Tuning a Minibinder Against a Bacterial MmcQ-like Protein

How can a small helical protein cover a greasy surface without stranding the charged groups around it? That is the problem posed by this site on a bacterial MmcQ-like protein, where strands and loops place aromatic rings and methionines among acidic and basic side chains. Nonpolar groups gain from leaving water, whereas polar groups pay for it unless they find new partners.

The target sequence is: MDLQKFRNYCLSKKGVAETFPFDDETLVLKVGSKMFALTNIKKPNLEINLKCDPLMSIDLRREYSSIKPGYHMNKTHWNTIAVDGTVPEDKILFLIDLSYDLVYKGLKKSEKLSLSEL

The starting binder, 64 residues long, is: MMTYEELKDEFKKAALSLIDQGLEEGLEAARLYRAFEKDGKNNPELRREVEESLAEAQEMVRRR

Predicted starting complex, target first:
């Protein structure tokens, strides 16, 4: 998996927008008004930040040394995943899905209704 | 006393926490971060503005 595959996979999901709120390198992926993924597009090695259930996060970090507590993020709910081949691509896609779904569930009811009509 | 780099780092972290919660104040903090990154080194007025915004952001995050 590379940066372009990551961006395309996120953008294929309903209601996703790419934003650069801080600078020209910090890509934030949002569903509705909330962030579900973040990466630095100018680093040579892809690292993605994803939201995850706290108990699952502990298990993931135990299983994969390339999964660490979120950098600059709430470490209870966010992981940083180094995309270095040690985590299977299918697993990374699954974790993206989980982050999207977790954040989607936290959206306001009106926002969920708007997204479901698309 | 925080260095310029330490304050910048802490402010980005706080802004990300607000964005994570879906708060519009997170986007406002991100715009201030952009200004601070561009012009904040040796700029006491902008530094003070960032310090005040950081304190407010941390308080908002703590209440959640």
């Amino acid at each position: 998996m590379d940066l372009q595959k990551f961006r395309n996979y996120c953008l294929s999901k309903k209601g996703v927008a790419e934003t650069f709120p801080f600078d020209d390198e910090t890509l934030v992926l949002k569903v509705g008004s909330k962030m579900f993924a973040l990466t630095n597009i100018k680093k040579p090695n892809l690292e993605i930040n994803l939201k995850c259930d706290p108990l699952m996060s502990i298990d993931l970090r135990r299983e994969y040394s390339s999964i660490k507590p979120g950098y600059h993020m709430n470490k209870t709910h966010w992981n940083t995943i180094a995309v270095d081949g040690t985590v299977p691509e299918d697993k990374i896609l699954f974790l993206i899905d989980l982050s999207y779904d977790l954040v989607y569930k936290g959206l306001k009811k009106s926002e969920k209704l708007s997204l479901s009509e698309l | 006393m925080m260095t310029y780099e330490e304050l910048k780092d802490e402010f980005k972290k706080a802004a990300l926490s607000l964005i994570d919660q879906g708060l519009e104040e997170g986007l406002e903090a991100a715009r201030l971060y952009r200004a601070f990154e561009k012009d904040g080194k040796n700029n006491p007025e902008l530094r003070r503005e960032v310090e005040e915004s950081l304190a407010e952001a941390q308080e908002m995050v703590r209440r959640r």

Every structure and every change in binding described here is computed by a model that judges predicted interfaces, and none is measured. Each mutant carries one substitution and is compared with the incumbent, the best design up to that point.

Q: In the binder's second helix, Arg34 lies against target Pro21 and Phe22 and hydrogen bonds to the backbone of target Phe20 and Pro21. What does Arg34 to Leu do?

A: The mutant ranks far worse, and the model cannot place it reliably on the target. Leucine's side chain cannot donate hydrogen bonds, so the loss of the backbone links is a likely cause.

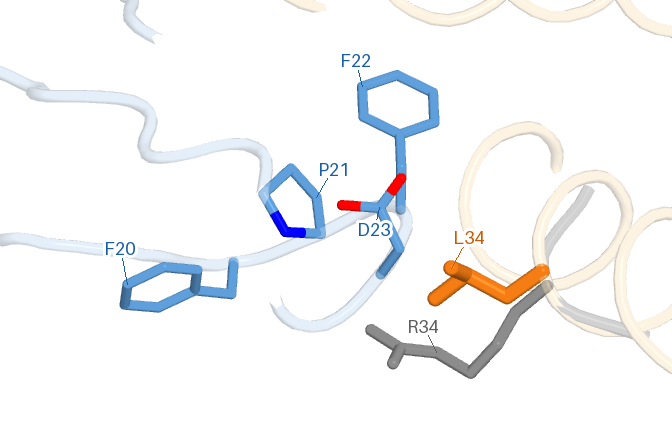
Binder Arg34 to Leu, overlaid on the earlier design's pose, with the old side chain gray, the new one orange and target Phe20, Pro21, Phe22 and Asp23 blue. Each close-up shows one of several predicted models, with close polar atoms joined by dashes; the text follows the consensus of the predictions, so the two can differ.

Q: Against that same target loop, how does binder Arg34 to Trp fare?

A: It is predicted to be very harmful, again with no dependable binding geometry. Tryptophan has a hydrogen bond donor, but its rigid ring probably cannot reach the backbone as flexible arginine does.

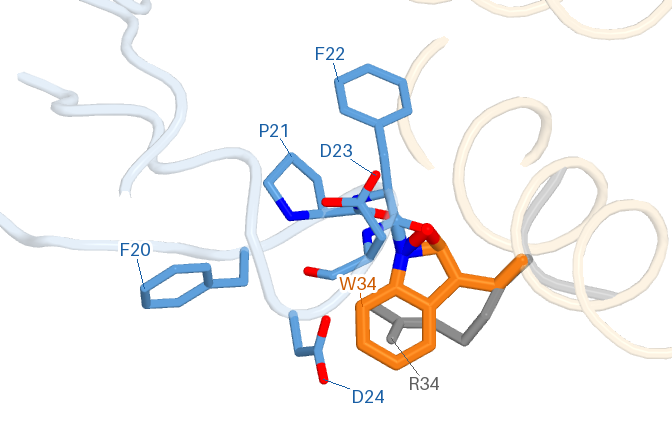
Binder Arg34 to Trp beside target Phe20 through Asp24.

Q: Asp9, in the binder's first helix, touches target His72 and hydrogen bonds to it. What follows from Asp9 to Ser?

A: This mutant underperforms in silico, and its placement is uncertain. Serine is polar but shorter and uncharged, so it may be a poorer partner for the histidine.

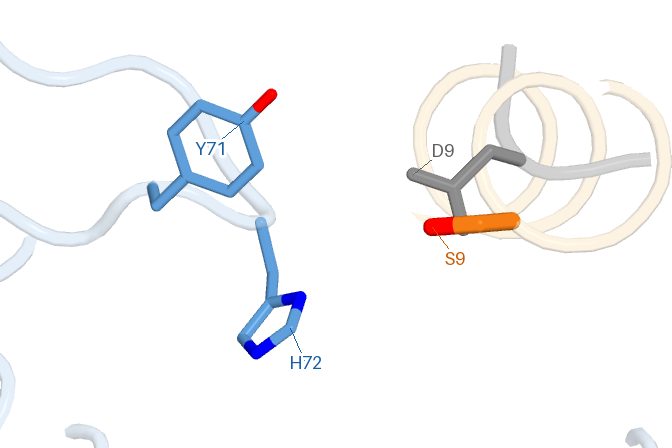
Binder Asp9 to Ser near target Tyr71 and His72.

Q: What about binder Asp9 to Pro, at the same contact with target His72?

A: It also ranks worse and yields no trustworthy pose. Proline can distort a helix, but the simplest inference covering both mutants is that the carboxylate is useful here.

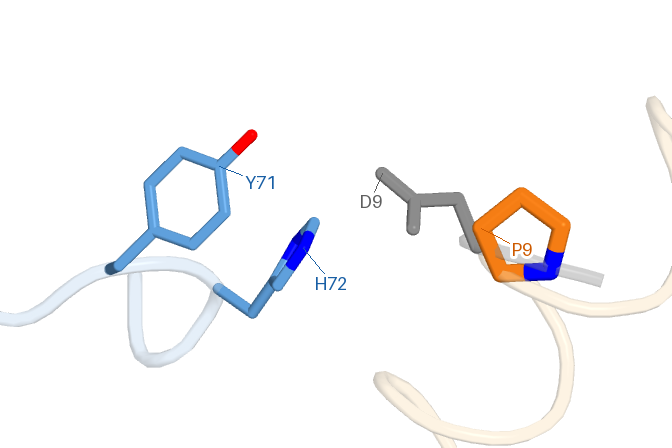
Binder Asp9 to Pro near target Tyr71 and His72.

Q: Glu37, in the binder's second helix, sits close to target Asp23, another acid. What is the effect of Glu37 to Lys?

A: It is predicted to stabilize the complex greatly, and the mutant becomes the incumbent. Lys37 rests against target Asp23 and forms salt bridges with both Asp23 and Glu25. Turning repulsion into attraction probably explains the gain. Nearby, binder Arg34 gains contact with target Asp23 while losing its hydrogen bond to target Pro21, and binder Lys12 settles against target Thr26.

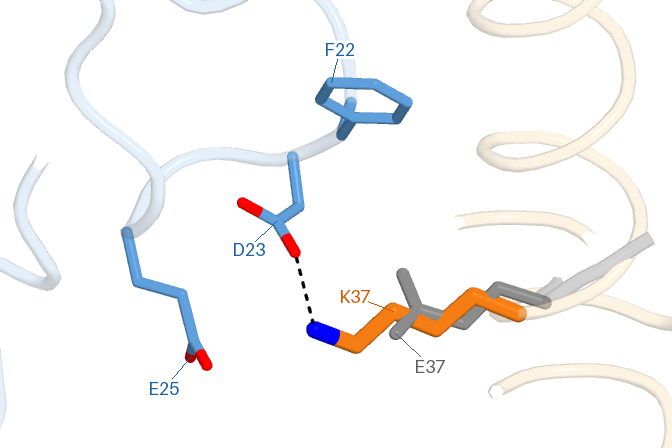
Binder Glu37 to Lys with target Phe22, Asp23 and Glu25.

Q: Gln21, in the binder's first helix, only grazes target Lys34. How does Gln21 to Ile compare?

A: The two rank about the same, so the incumbent stays. Isoleucine makes equally little contact, which suggests that neither side chain contributes much.

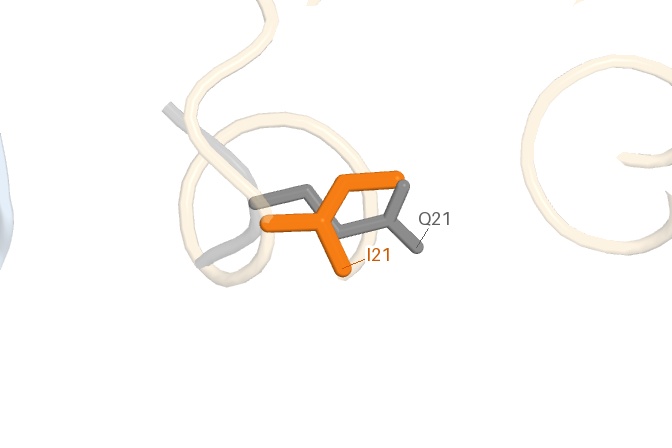
Binder Gln21 to Ile, with no target residue close enough to be drawn.

Q: Leu27, in the binder's second helix, makes faint contact with target Lys30. What happens with Leu27 to Trp?

A: The mutant outperforms the incumbent in silico, and Trp27 is carried forward with Lys37. Its ring lies against target Thr19, Pro21 and Lys30 and hydrogen bonds to the backbone of target Ser33. The larger side chain seems to reach surface that leucine leaves uncovered. That apparently outweighs the packing lost by binder Lys12, Leu16 and Asp20 against target Thr26, Leu38 and Met35, respectively.

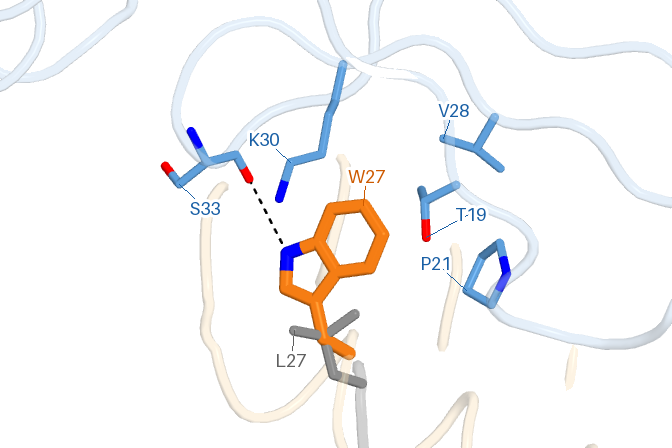
Binder Leu27 to Trp among target Thr19, Pro21, Val28, Lys30 and Ser33.

Q: Lys12, in the binder's first helix, leans on target Phe22 and hydrogen bonds to target Thr26. Where does Lys12 to Phe rank?

A: It comes out about level and is not kept. Phe12 touches target Phe22 and His72 but lacks the hydrogen bond, so added packing may roughly repay the lost polar contact.

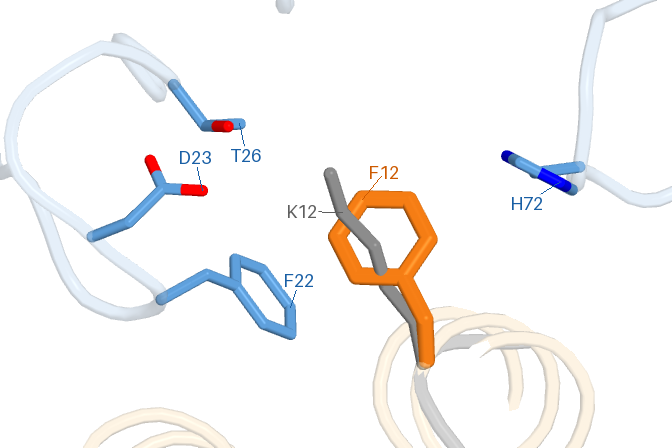
Binder Lys12 to Phe with target Phe22, Asp23, Thr26 and His72.

Q: Arg31, in the binder's second helix, just brushes target Pro21. What does Arg31 to Lys change?

A: It is predicted to be harmless but no improvement, and arginine stays. Lysine keeps the light touch and the positive charge. A salt bridge from binder Arg34 to target Asp24, present in the incumbent, disappears at no evident cost.

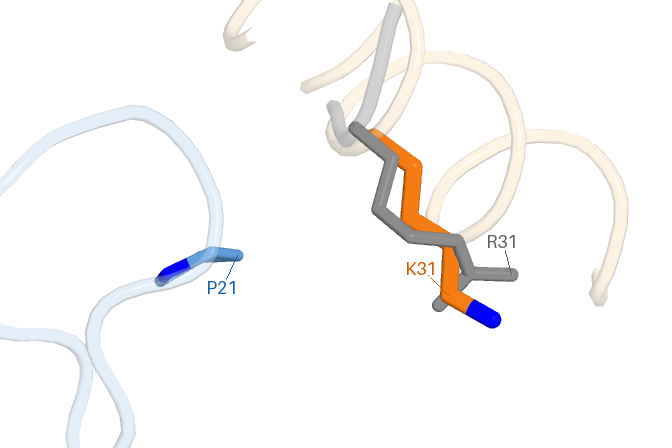
Binder Arg31 to Lys near target Pro21.

Q: And binder Arg31 to Tyr, at that same glancing contact with target Pro21?

A: This mutant is less likely to bind, by the model. Tyrosine also scarcely reaches the proline, and the same salt bridge is lost as with lysine, so the contacts do not explain the difference. A positive charge or a flexible chain may be preferred here.

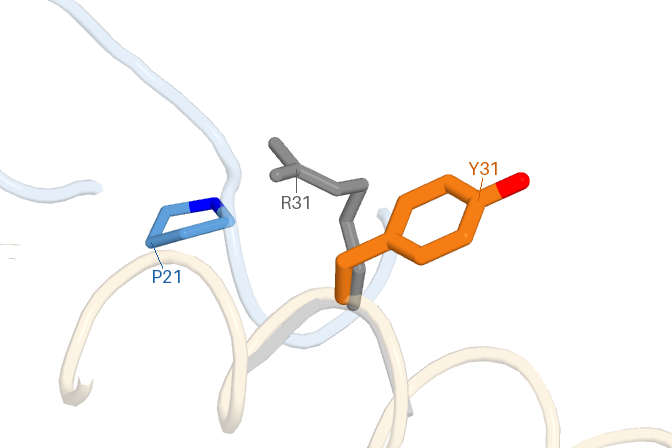
Binder Arg31 to Tyr near target Pro21.

Q: Leu16, in the binder's first helix, sits among target Phe22, Met35, His72 and Met73. What comes of Leu16 to Val?

A: It is predicted to destabilize the complex severely. Val16 keeps the other partners but no longer reaches target His72. Binder Lys12 loses its hydrogen bond to target Thr26 and binder Ala15 parts from target Phe22, although binder Trp27 adds packing against target Ser33. Valine, shorter and less suited to helices, probably underfills this space and unsettles its neighbors.

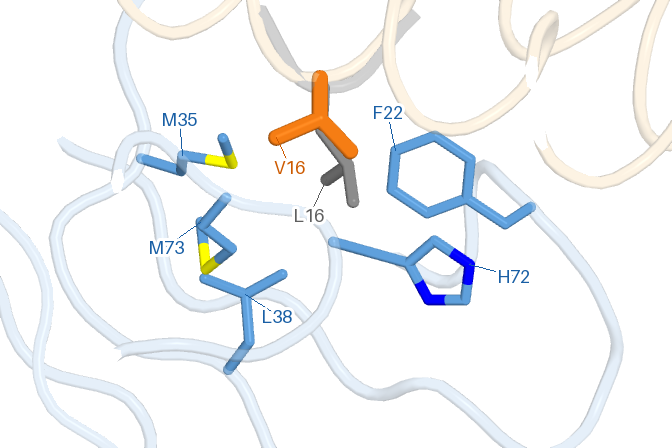
Binder Leu16 to Val among target Phe22, Met35, Leu38, His72 and Met73.

Q: Ala30, in the binder's second helix, contacts target Pro21 and Phe22. How does Ala30 to Arg turn out?

A: It ranks far worse, and no convincing complex emerges. A space that fits a methyl group probably cannot take a long, charged chain.

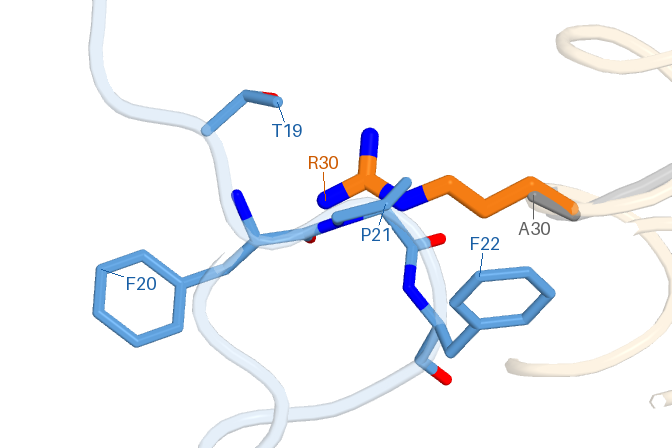
Binder Ala30 to Arg, overlaid on the earlier design's pose, with target Thr19 through Phe22.

Q: Arg64, in the loop that ends the binder, has no lasting contact with the target. What does Arg64 to Gln do?

A: The substitution is predicted to be helpful, and Gln64 joins Trp27 and Lys37 in the incumbent. Glutamine has no consistent target partner either, so the contacts offer no explanation. Removing a positive charge could act indirectly, but that is a guess.

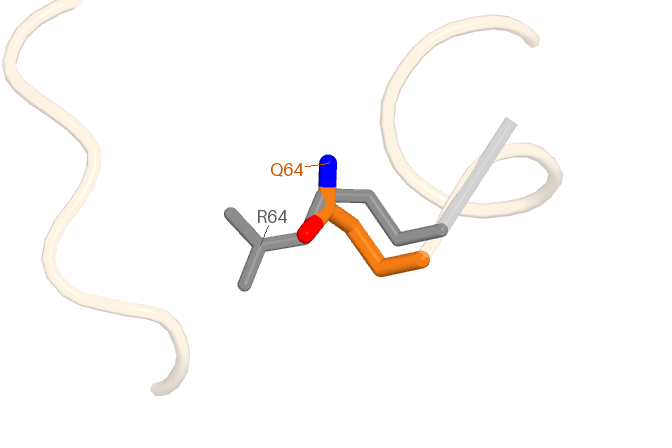
Binder Arg64 to Gln, with no target residue close enough to be drawn.

Q: Back beside target Pro21 and Phe22, what is the result of binder Ala30 to Trp?

A: By the model, this mutant is much less likely to bind, and its pose is unresolved. Since charged and aromatic replacements both fare badly, bulk is the probable cause.

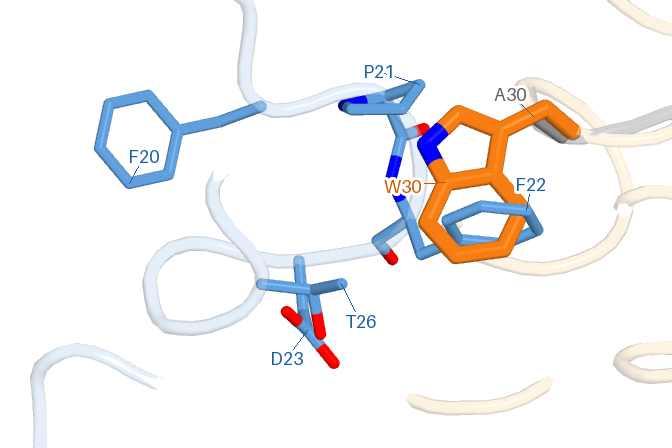
Binder Ala30 to Trp, overlaid on the earlier design's pose, with target Phe20 through Asp23 and Thr26.

Q: Gly22, in a binder loop, lies at the fringe of target Ser33 and Lys34. How does Gly22 to Ser fare?

A: It is predicted to be harmful. Ser22 gains a hydrogen bond to target Lys34, but binder Trp27 loses contact with target Thr19 and Val28. Glycine may allow a turn that seats the tryptophan, so a new hydrogen bond has to be weighed against what shifts around it.

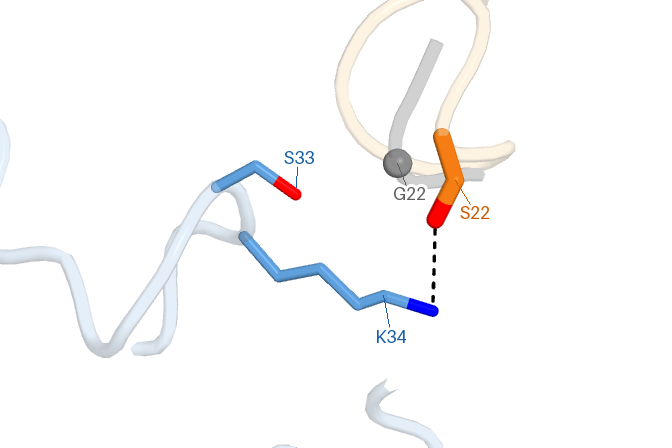
Binder Gly22 to Ser beside target Ser33 and Lys34.

Q: Tyr33, in the binder's second helix, rests against target Phe22. What follows from Tyr33 to Phe?

A: The ranking is essentially unchanged, and tyrosine is retained. Phenylalanine preserves the contact, suggesting that the hydroxyl adds little.

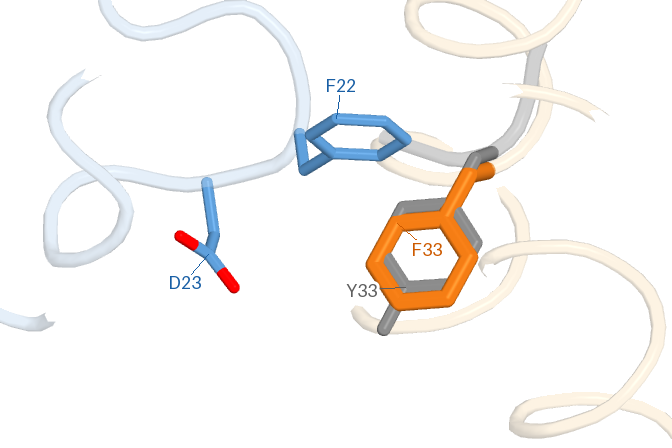
Binder Tyr33 to Phe with target Phe22 and Asp23.

Q: Binder Gln21 still skims target Lys34. With Trp27 and Gln64 now present, what does Gln21 to Ile do?

A: Once more it is predicted to be neutral and is not adopted. Isoleucine remains at the margin of the same lysine, apparently unaffected by the intervening substitutions.

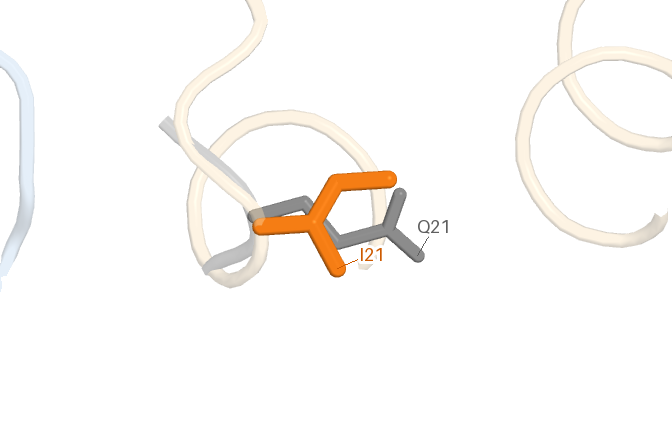
Binder Gln21 to Ile, again with no target residue near enough to be drawn.

Q: Asp20, in the binder's first helix, forms a salt bridge with target Lys51 and both touches and hydrogen bonds to target Trp78. What happens with Asp20 to Thr?

A: The mutant underperforms badly in silico. Thr20 still touches the tryptophan, but the polar links are gone, and binder Lys37 loses its salt bridge to target Glu25. A neutral hydroxyl seems unable to replace a carboxylate that serves lysine and tryptophan together.

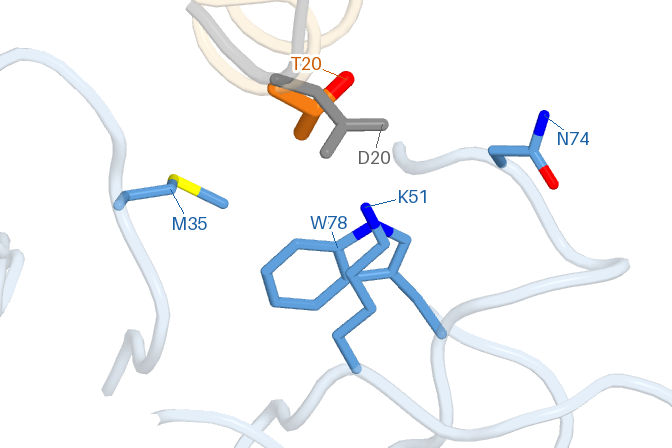
Binder Asp20 to Thr with target Met35, Lys51, Asn74 and Trp78.

Q: Facing the same target Lys51 and Trp78, how does binder Asp20 to Leu compare?

A: It ranks far worse, and the model settles on no reliable arrangement. Leucine resembles aspartate in shape but has no charge or side-chain acceptor, which again points to the carboxylate.

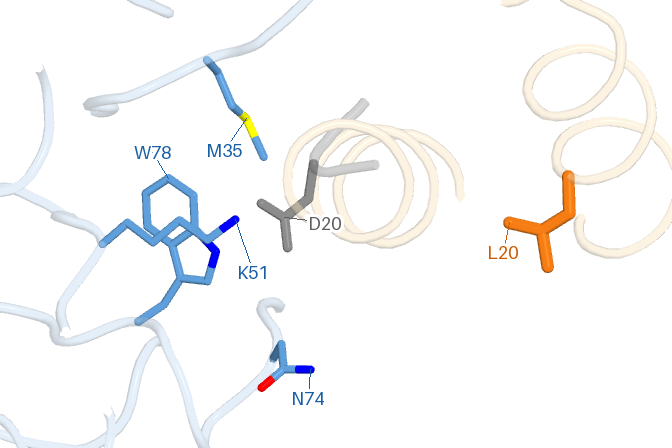
Binder Asp20 to Leu, overlaid on the earlier design's pose, with target Met35, Lys51, Asn74 and Trp78.

The best design of the series combines Leu27 to Trp, Glu37 to Lys and Arg64 to Gln. It ranks far better than the start, and its interface is predicted with confidence.

Its sequence is: MMTYEELKDEFKKAALSLIDQGLEEGWEAARLYRAFKKDGKNNPELRREVEESLAEAQEMVRRQ

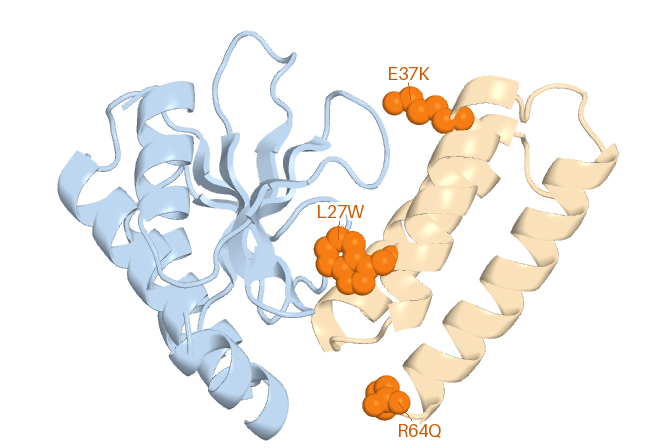
The whole final complex, with the target pale blue, the binder pale orange and the side chains that differ from the start as orange spheres.

What, then, does this target want? The predictions favor a nonpolar center around target Phe22 and Met35, supplied by binder Ala15, Leu16, Ile19, Ala30 and Tyr33. Fit matters there: binder position 16 prefers leucine to the shorter valine, position 30 appears to need a small side chain, and position 33 accepts tyrosine or phenylalanine. Tryptophan at binder position 27 extends the covered surface and adds a hydrogen bond to the target backbone.

Around that center, the predictions favor matched polar partners: binder Asp9 for target His72, binder Asp20 for target Lys51 and Trp78, binder Arg34 for the backbone of target Phe20 and Asp23, and binder Lys37 for target Asp23 and Glu25. The binder tolerates phenylalanine at 12, isoleucine at 21 and lysine at 31, while the modelled benefit of glutamine at 64 remains unexplained. The choices to avoid in the binder, by the model, are an acid at 37, bulk at 30, tyrosine at 31, serine in place of Gly22, a shortened side chain at 16, and giving up the charged groups at 9, 20 or 34.